# Mutating a minibinder against a Tc1-like transposase domain

The target is a bacterial Tc1-like transposase DDE domain-containing protein, possibly just one domain of it.

Target sequence: MKEVVHEVAPDTPIEVWFMDEARVGQQGTLTRIWAKRGTRPRAVRDHRYTWAWIFGAVCPERAVGAAVVLPEVNVHAMNIHLAEISRCVSKGAHAVLVLDGAGWHTSPRLHLPENISLLPLPRYAPELNPVENIWEFLRQNLLSHRVWDSYDAIVDACCHAWSTLMRTPDQIATITRRSWAQVKL

Starting design: MSESLETIRESLRAMANKEGFTLAILSYNPDNPDLRGSEVIIRKGKVRRASDSPRSKELLAIGEELLA

Predicted starting complex, target first:
């Protein structure tokens, strides 16, 4: 953080943001709907299967977030997500973005905005990432659809689910607070 | 054009060669709490706006340029 403060105004307020990626999809009875955060997707083994990836970030203190839904997990997707997170950071503040330490999350091809610094999590801290609880909430409450028959239907469902949650800041605060206490939703 | 929009343009250009590409961007506007779930859906061949905000309009313009 001192290195970032050296590059920007020294009195910059700090916000803590958390991010994760999750996979949403499939039609009919499939073996997986969600994949491990920060891992390469393996769900393409089901040829009837269609996936969307959701990149989600949240600032629990402010009960706000930003997401991107697209078909791939790569540095370009992350750059789009970082740009939207950067816009959502409070004016004059700097975000410390907590994420897992997957190799491509530290790629030199990332276009890191000036108001964001990355903080990789140790492997053992999934319960400290409130985005996991957001995924569980979305899955249980907003994405328990019967069947999606196209990629665009999955994208629409993800957009509806994320936007519905974002319009309820008390719900965001409840979900993210429970994650830190390790109490289930 | 802001630096963040140029980053988005460059990244979309890198991914836009995929047939049937659809991107949704979902963000919060810190200056307007009523836009907490601002959303833009950009689809190759058709672009759809879900909210009426200046950011959404900027993102749609990039999508129409690159994914029309």
């Amino acid at each position: 953080m001192k290195e970032v403060v050296h590059e920007v105004a020294p009195d910059t307020p700090i916000e803590v943001w958390f991010m994760d990626e999750a996979r949403v999809g499939q039609q009919g009875t499939l073996t997986r709907i969600w994949a491990k955060r920060g891992t390469r997707p393996r769900a393409v083994r089901d040829h009837r299967y269609t996936w969307a990836w959701i990149f989600g970030a949240v600032c629990p203190e402010r009960a706000v977030g930003a997401a991107v839904v697209l078909p791939e997990v790569n540095v370009h997707a992350m750059n789009i997500h970082l740009a939207e997170i950067s816009r959502c950071v409070s004016k004059g503040a700097h975000a410390v973005l907590v994420l897992d330490g997957a190799g491509w999350h530290t790629s030199p091809r990332l276009h890191l905005p000036e108001n964001i610094s990355l903080l990789p999590l140790p492997r053992y801290a999934p319960e400290l990432n409130p985005v996991e609880n957001i995924w569980e909430f979305l899955r249980q409450n907003l994405l328990s659809h019967r069947v999606w028959d196209s990629y665009d239907a999955i994208v629409d469902a993800c957009c509806h689910a994320w936007s519905t949650l974002m319009r309820t800041p008390d719900q965001i605060a409840t979900i993210t607070r429970r994650s830190w206490a390790q109490v289930k939703l | 054009m802001s630096e963040s929009l140029e980053t988005i343009r460059e990244s979309l250009r890198a991914m836009a060669n995929k047939e049937g590409f659809t991107l949704a961007i979902l963000s919060y506007n810190p200056d307007n709490p009523d836009l907490r779930g601002s959303e833009v859906i950009i689809r190759k061949g058709k672009v759809r706006r879900a909210s009426d905000s200046p950011r959404s309009k900027e993102l749609l313009a990039i999508g129409e340029e690159l994914l029309a």

The 68-residue binder lays its first strand alongside a target strand, with binder A24 and L26 making backbone hydrogen bonds to target V69 and A67. Its first helix rests against target H76, I80 and A83, while its second offers R55 to target E84. All structures and binding effects here are computed, not measured.

Each round mutates the best design so far and is compared with it.

## Round 1

Problem: Would ordering M15L+S27A+R36Y+R48L give me a better predicted binder than I have now?

Solution: No, a worse one is predicted. Binder position 15 keeps target H76 but loses L70. A27, lacking a hydroxyl, gives up hydrogen bonds to target E84 and R87. Replacing the arginines removes bonds to the target backbone at A63 and M166, and a salt bridge to target D156. Any of these losses could matter.

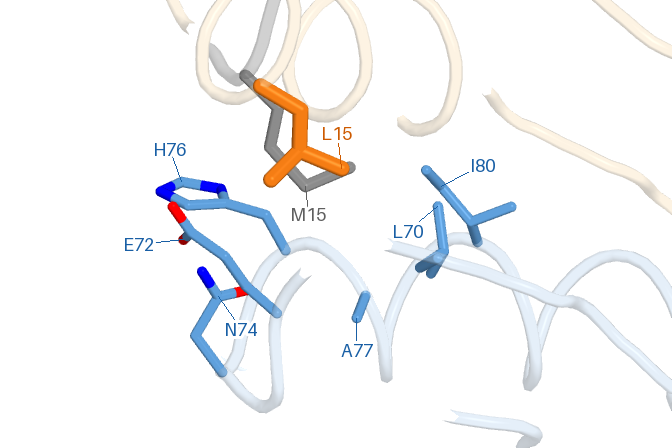
M15L near target L70, H76 and I80, with the old side chain gray, the new one orange and target residues blue. These views use one predicted model apiece and draw its polar contacts as dashes; a bond that most other predictions lack is treated as absent in the text.

## Round 2

Problem: Is F21G+I25L+R36T+E39D a predicted upgrade over the best design so far?

Solution: No, it is a predicted downgrade. Binder G21 has no ring to lay against target P71, L25 trades target I80 for V68, and T36 loses the arginine's contacts. Position 39 remains peripheral. Thinner packing is a plausible cause, but no mutation is isolated.

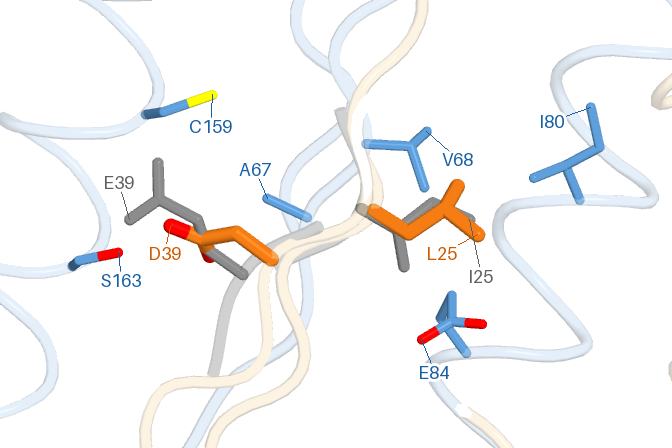
I25L and E39D with target V68, I80, E84 and S163.

## Round 3

Problem: Could you tell me whether N29D tends to improve or spoil predicted binding?

Solution: It tends to spoil it in the model. This binder loop residue only grazes target R87 before and after, and the added negative charge finds no salt bridge. The contacts do not explain the decline.

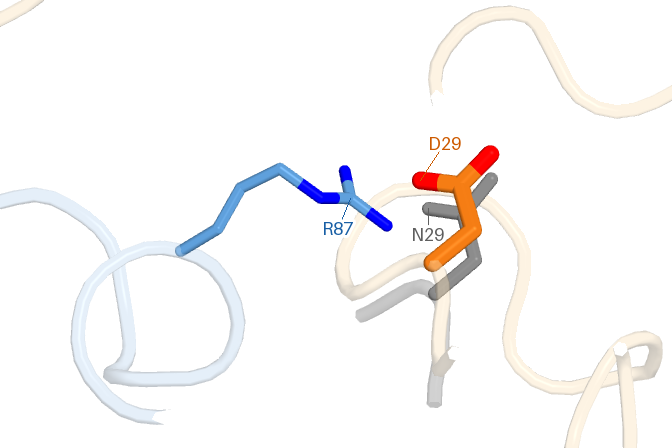
N29D beside target R87.

## Round 4

Problem: Would M15R+F21L+D31G+L59K be expected to give me a better binder?

Solution: No, a far worse one is expected, and the variant cannot be placed reliably on the target. Binder M15 and F21 previously covered target L70, H76 and P71, while D31 and L59 made little or no contact. Putting charge against that patch may be costly, though the cause remains uncertain.

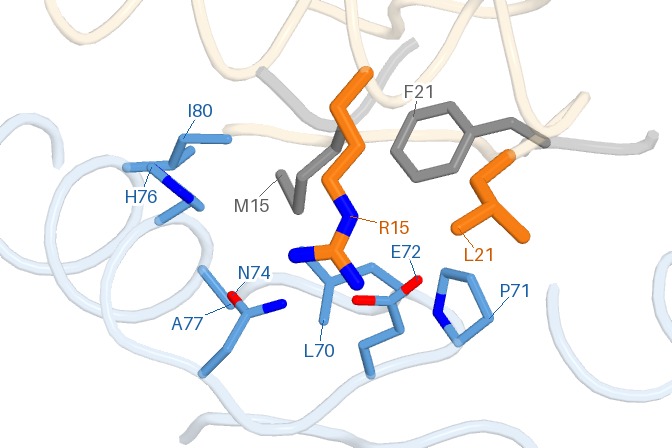
M15R and F21L, laid onto the earlier design's pose, near target L70, P71 and H76.

## Round 5

Problem: Is M15Q an upgrade for computed binding?

Solution: No, it is a large computed downgrade. On the binder's first helix, Q15 gains a hydrogen bond to target N74 but abandons L70 and H76. Glutamine is about as long as methionine, so its polarity is the likely problem.

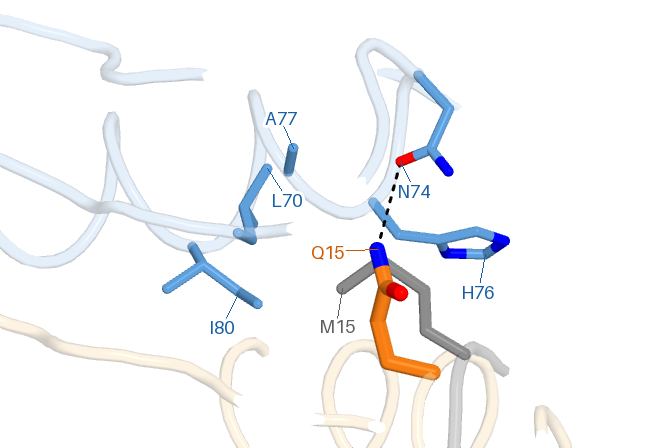
M15Q with target L70, N74 and H76.

## Round 6

Problem: Does S11A+M15L+L23I+R48L tend to improve or spoil modelled binding?

Solution: It seems to do neither in the model. Binder A11 keeps target H76 and I80, and I23 keeps target L70. M15L and R48L shed the same contacts as in round 1, hinting that S27A or R36Y causes that decline, unless the other mutations here compensate. The starting design stays.

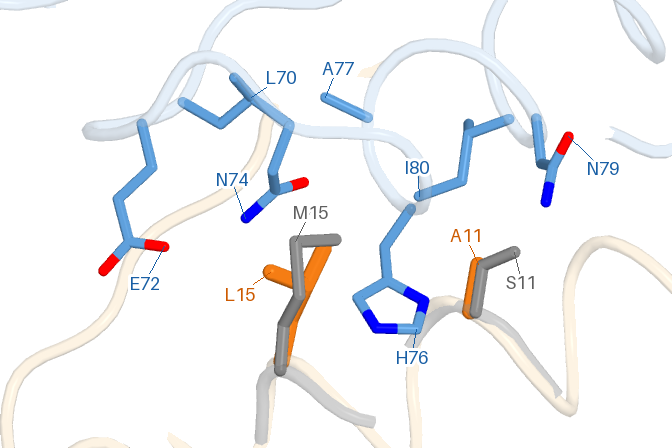
M15L and S11A near target L70, H76 and I80.

## Round 7

Problem: Would ordering S4M+Y28I+D31Q+R48K get me a better binder, going by prediction?

Solution: No, the prediction is a worse binder. Binder M4 reaches target A83 and R87, and Q31 brushes the surface. However, I28 shifts from target V64 and R87 toward S163 and M166, and K48, though still positive, loses the bridge to target D156. The losses apparently outweigh the new packing.

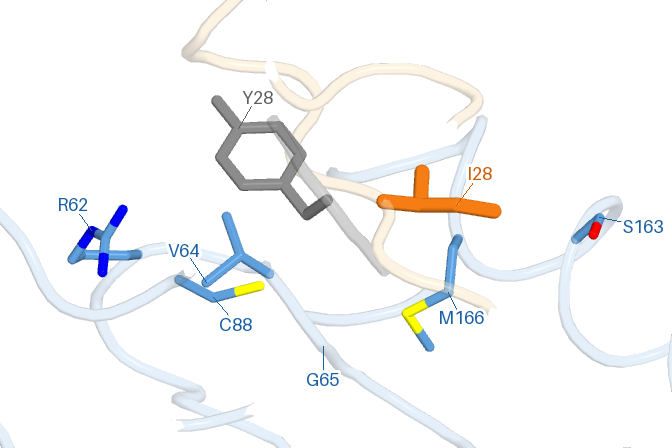
Y28I among target V64, S163 and M166.

## Round 8

Problem: Is E39G a predicted upgrade?

Solution: No, it is a predicted downgrade. E39, on the binder's second strand, only skims target C159 and S163, and glycine loses even that. Binder R36 also lets go of target A63, M166 and P169. Glycine's flexibility may loosen the strand and adjoining loop.

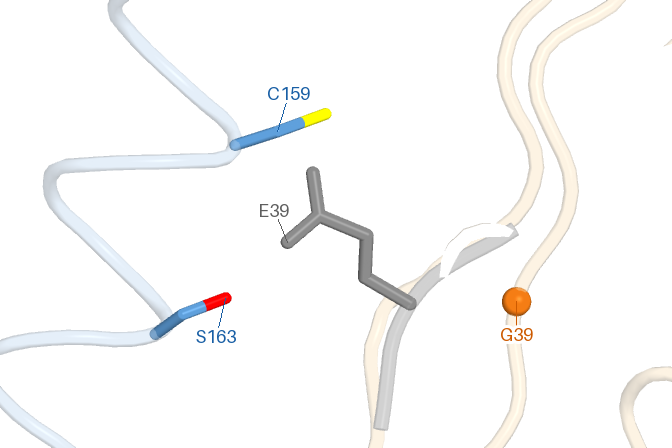
E39G near target C159 and S163.

## Round 9

Problem: Please tell me whether A24M is expected to improve or spoil binding.

Solution: It is expected to spoil it. Binder position 24 loses its backbone bond and packing with target V69, and nearby T22 loses hydrogen bonds to target Y151 and D152. Methionine is probably too bulky for the strands to lie close.

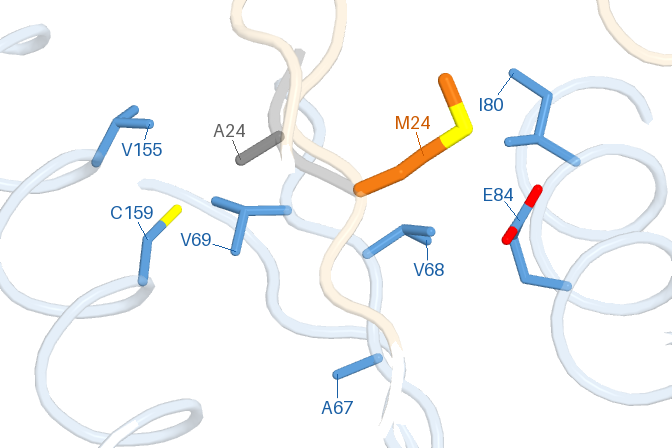
A24M beside target A67, V68 and V69.

## Round 10

Problem: Would S11A+F21Y+L23V+G37D give me a better modelled binder?

Solution: Yes, a better one in the model, and all four mutations carry forward. Binder A11, Y21 and V23 preserve their predecessors' contacts with target H76 and I80, P71, and L70, respectively. Loop residue D37 exchanges a backbone bond to target S163 for a salt bridge with R167. Binder Y28 now lies against target M166 and R167, while R36 loses its bonds to the target backbone. The charge pairing may help, but it is not tested alone.

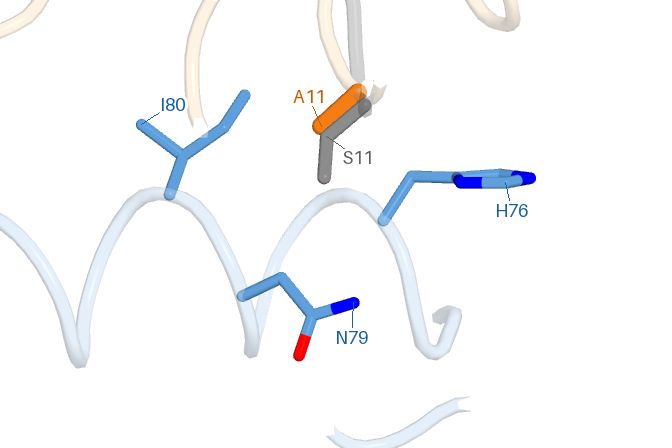
S11A with target H76, N79 and I80.

## Round 11

Problem: Is L26Y+Y28G+L35I+E39L a computed upgrade over the best design so far?

Solution: No, it is a computed downgrade. Binder Y26 keeps its backbone bond but trades packing with target A67 and C159 for M166. G28 loses the backbone bond to target G65 and the tyrosine's packing. I35 leaves target R87 and C88, and L39 makes no lasting contact. The end of the paired strand seems less well anchored.

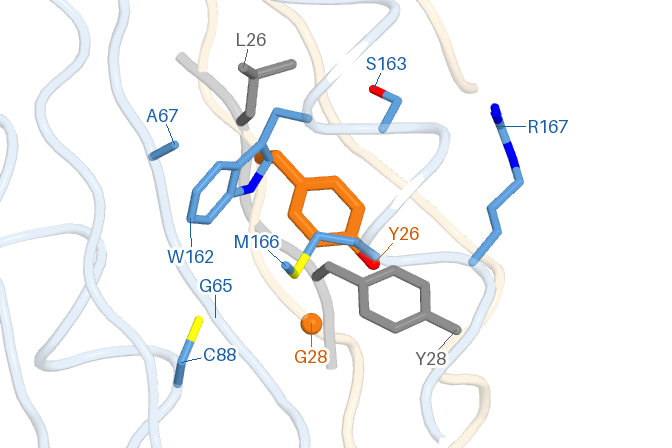
L26Y and Y28G near target G65, A67, W162 and M166.

## Round 12

Problem: Does A14E+M15L+A16L+L59I tend to improve or spoil predicted binding?

Solution: It tends to improve predicted binding, so the set is kept. Binder E14 stays against target H76, and L15 now holds both L70 and H76, as methionine does. L16 and I59 make little or no contact. Salt bridges appear elsewhere, from binder D31 to target R62 and binder K46 to target D152. The gain may be indirect and belongs to the whole set.

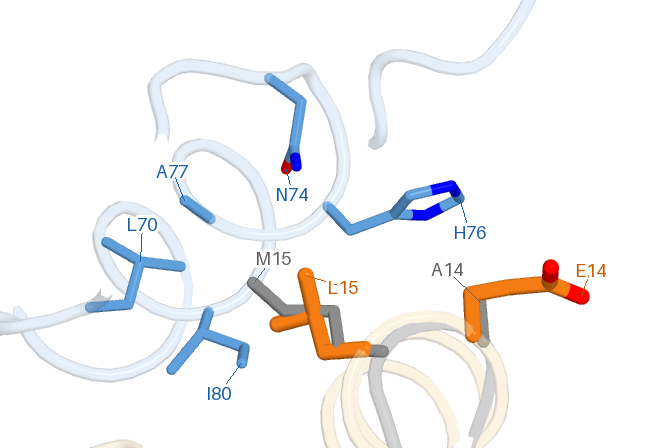
M15L and A14E with target L70, H76 and I80.

## Round 13

Problem: Should I expect a better binder from ordering L12P?

Solution: No, a far worse one is expected. Binder position 12 moves from target I80 to H76, while binder T7, I8 and A11 lose target H111, A83 and H76, respectively. Proline cannot donate a helical backbone hydrogen bond, so it probably distorts the first helix.

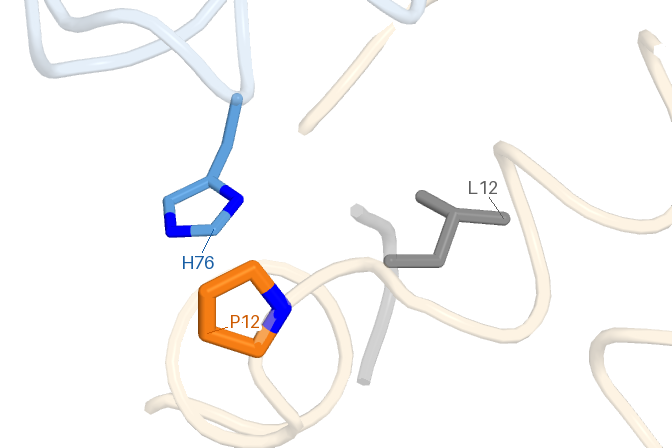
L12P near target H76, with the old binder laid onto the new pose.

## Round 14

Problem: Is M1A+A11I+L15V+V23F an upgrade for modelled binding?

Solution: No, it is a large downgrade in the model. Binder position 1 stays clear of the target, I11 keeps target H76 and I80, and F23 reaches L70. But V15 loses target L70 and H76, and binder L12 and A24 lose packing too. Valine may be too short, or the bulkier newcomers may push the helix away.

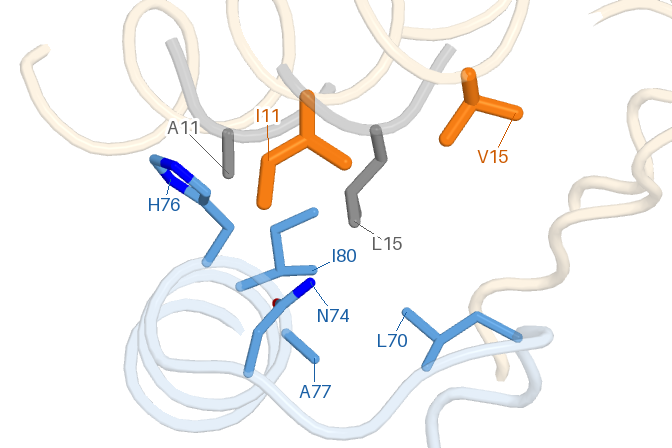
A11I and L15V near target L70, H76 and I80.

## Round 15

Problem: Could you say whether R55D improves or spoils computed binding?

Solution: It spoils computed binding badly. On the binder's second helix, R55 bridges to target E84 and rests against R87 despite their like charges. Aspartate reverses this, pairing with R87 while sitting near negative E84. The E84 bridge and arginine's long packing surface appear to be worth more.

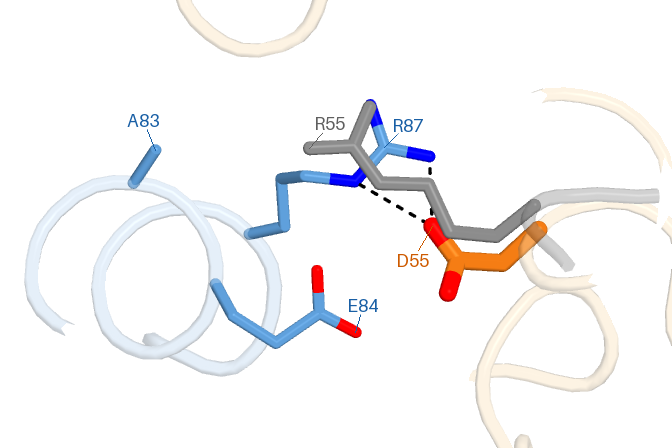
R55D with target E84 and R87.

## Round 16

Problem: Would ordering R48L give me a better predicted binder?

Solution: Yes, a better one is predicted, and the mutation is kept. In this design, R48 on the binder's third strand no longer holds the target, so it has no bridge to lose. Leucine settles against target D152, while binder Y21 gains a hydrogen bond to target N74 and V23 regains L70. The closer fit seems to outweigh salt bridges lost by binder R43 and K46.

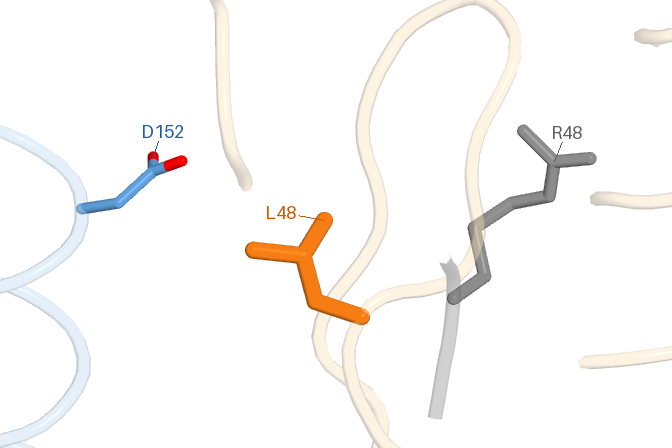
R48L beside target D152.

## Round 17

Problem: Is L15R a predicted upgrade?

Solution: No, it is a large predicted downgrade. Binder R15 forms a salt bridge with target E72 and a hydrogen bond with H76, but leaves L70. Binder K18 meanwhile loses its own bridge to E72. Arginine seemingly just displaces an existing partner while sacrificing hydrophobic contact.

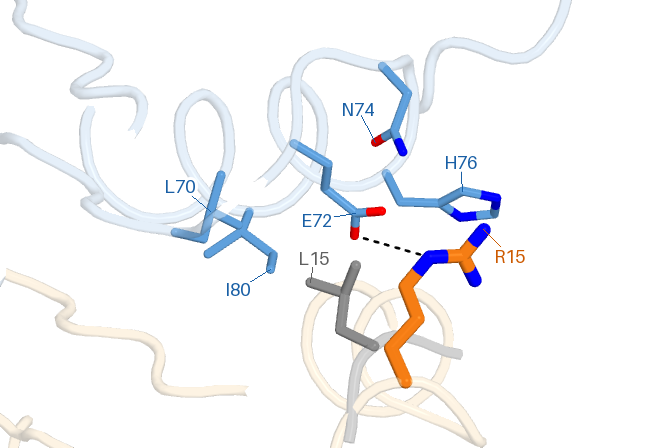
L15R among target L70, E72 and H76.

## Round 18

Problem: Does L15H tend to improve or spoil modelled binding?

Solution: It tends to spoil it severely in the model. Binder H15 keeps target L70 but loses H76, and binder Y21 loses target L70 and N74. A rigid, polar ring apparently fits this site poorly.

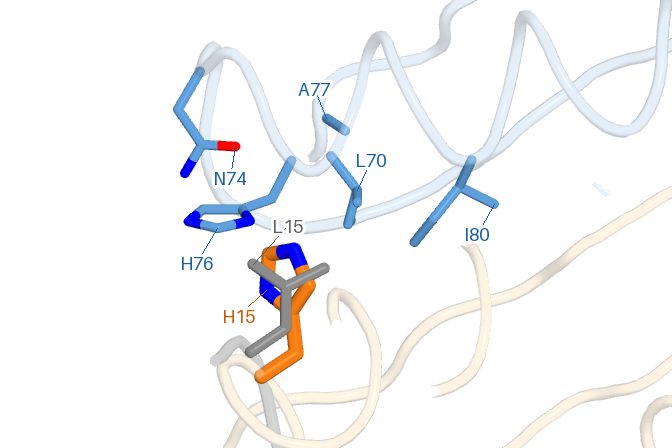
L15H with target L70, N74 and H76.

## The best design and what the target wants

The best design overall comes from round 16 and carries S11A+A14E+M15L+A16L+F21Y+L23V+G37D+R48L+L59I. It is predicted to bind far better than the start, with a confidently modelled interface.

Final design: MSESLETIREALRELLNKEGYTVAILSYNPDNPDLRDSEVIIRKGKVLRASDSPRSKEILAIGEELLA

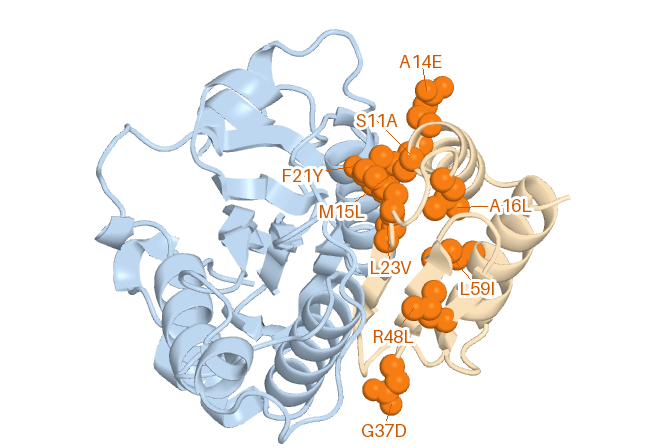
The final complex, with the target pale blue, the binder pale orange and side chains that differ from the start as orange spheres.

The predictions favor a binder strand paired closely with target V69, A67 and G65. Binder position 24 should stay small. The preferred designs also keep I25 against target I80, L26 against C159 and W162, S27 bonded to E84, and Y28 against M166 and R167, although those positions are only changed in groups.

They also favor an unbroken first helix covering target L70, H76 and I80. Binder position 15 suits leucine or methionine, nonpolar side chains with enough reach, backed by a small residue at 11, leucine at 12 and an aromatic ring at 21. Around the edges, the best model pairs binder R55 with target E84, K18 with E72 and D37 with R167, and rests binder L48 against target D152.

The predictions argue against polar or charged residues at binder position 15, proline at 12, bulk at 24, glycine at 39, and aspartate at 29 or 55. A new hydrogen bond or salt bridge is no assurance of better predicted binding when it displaces established packing.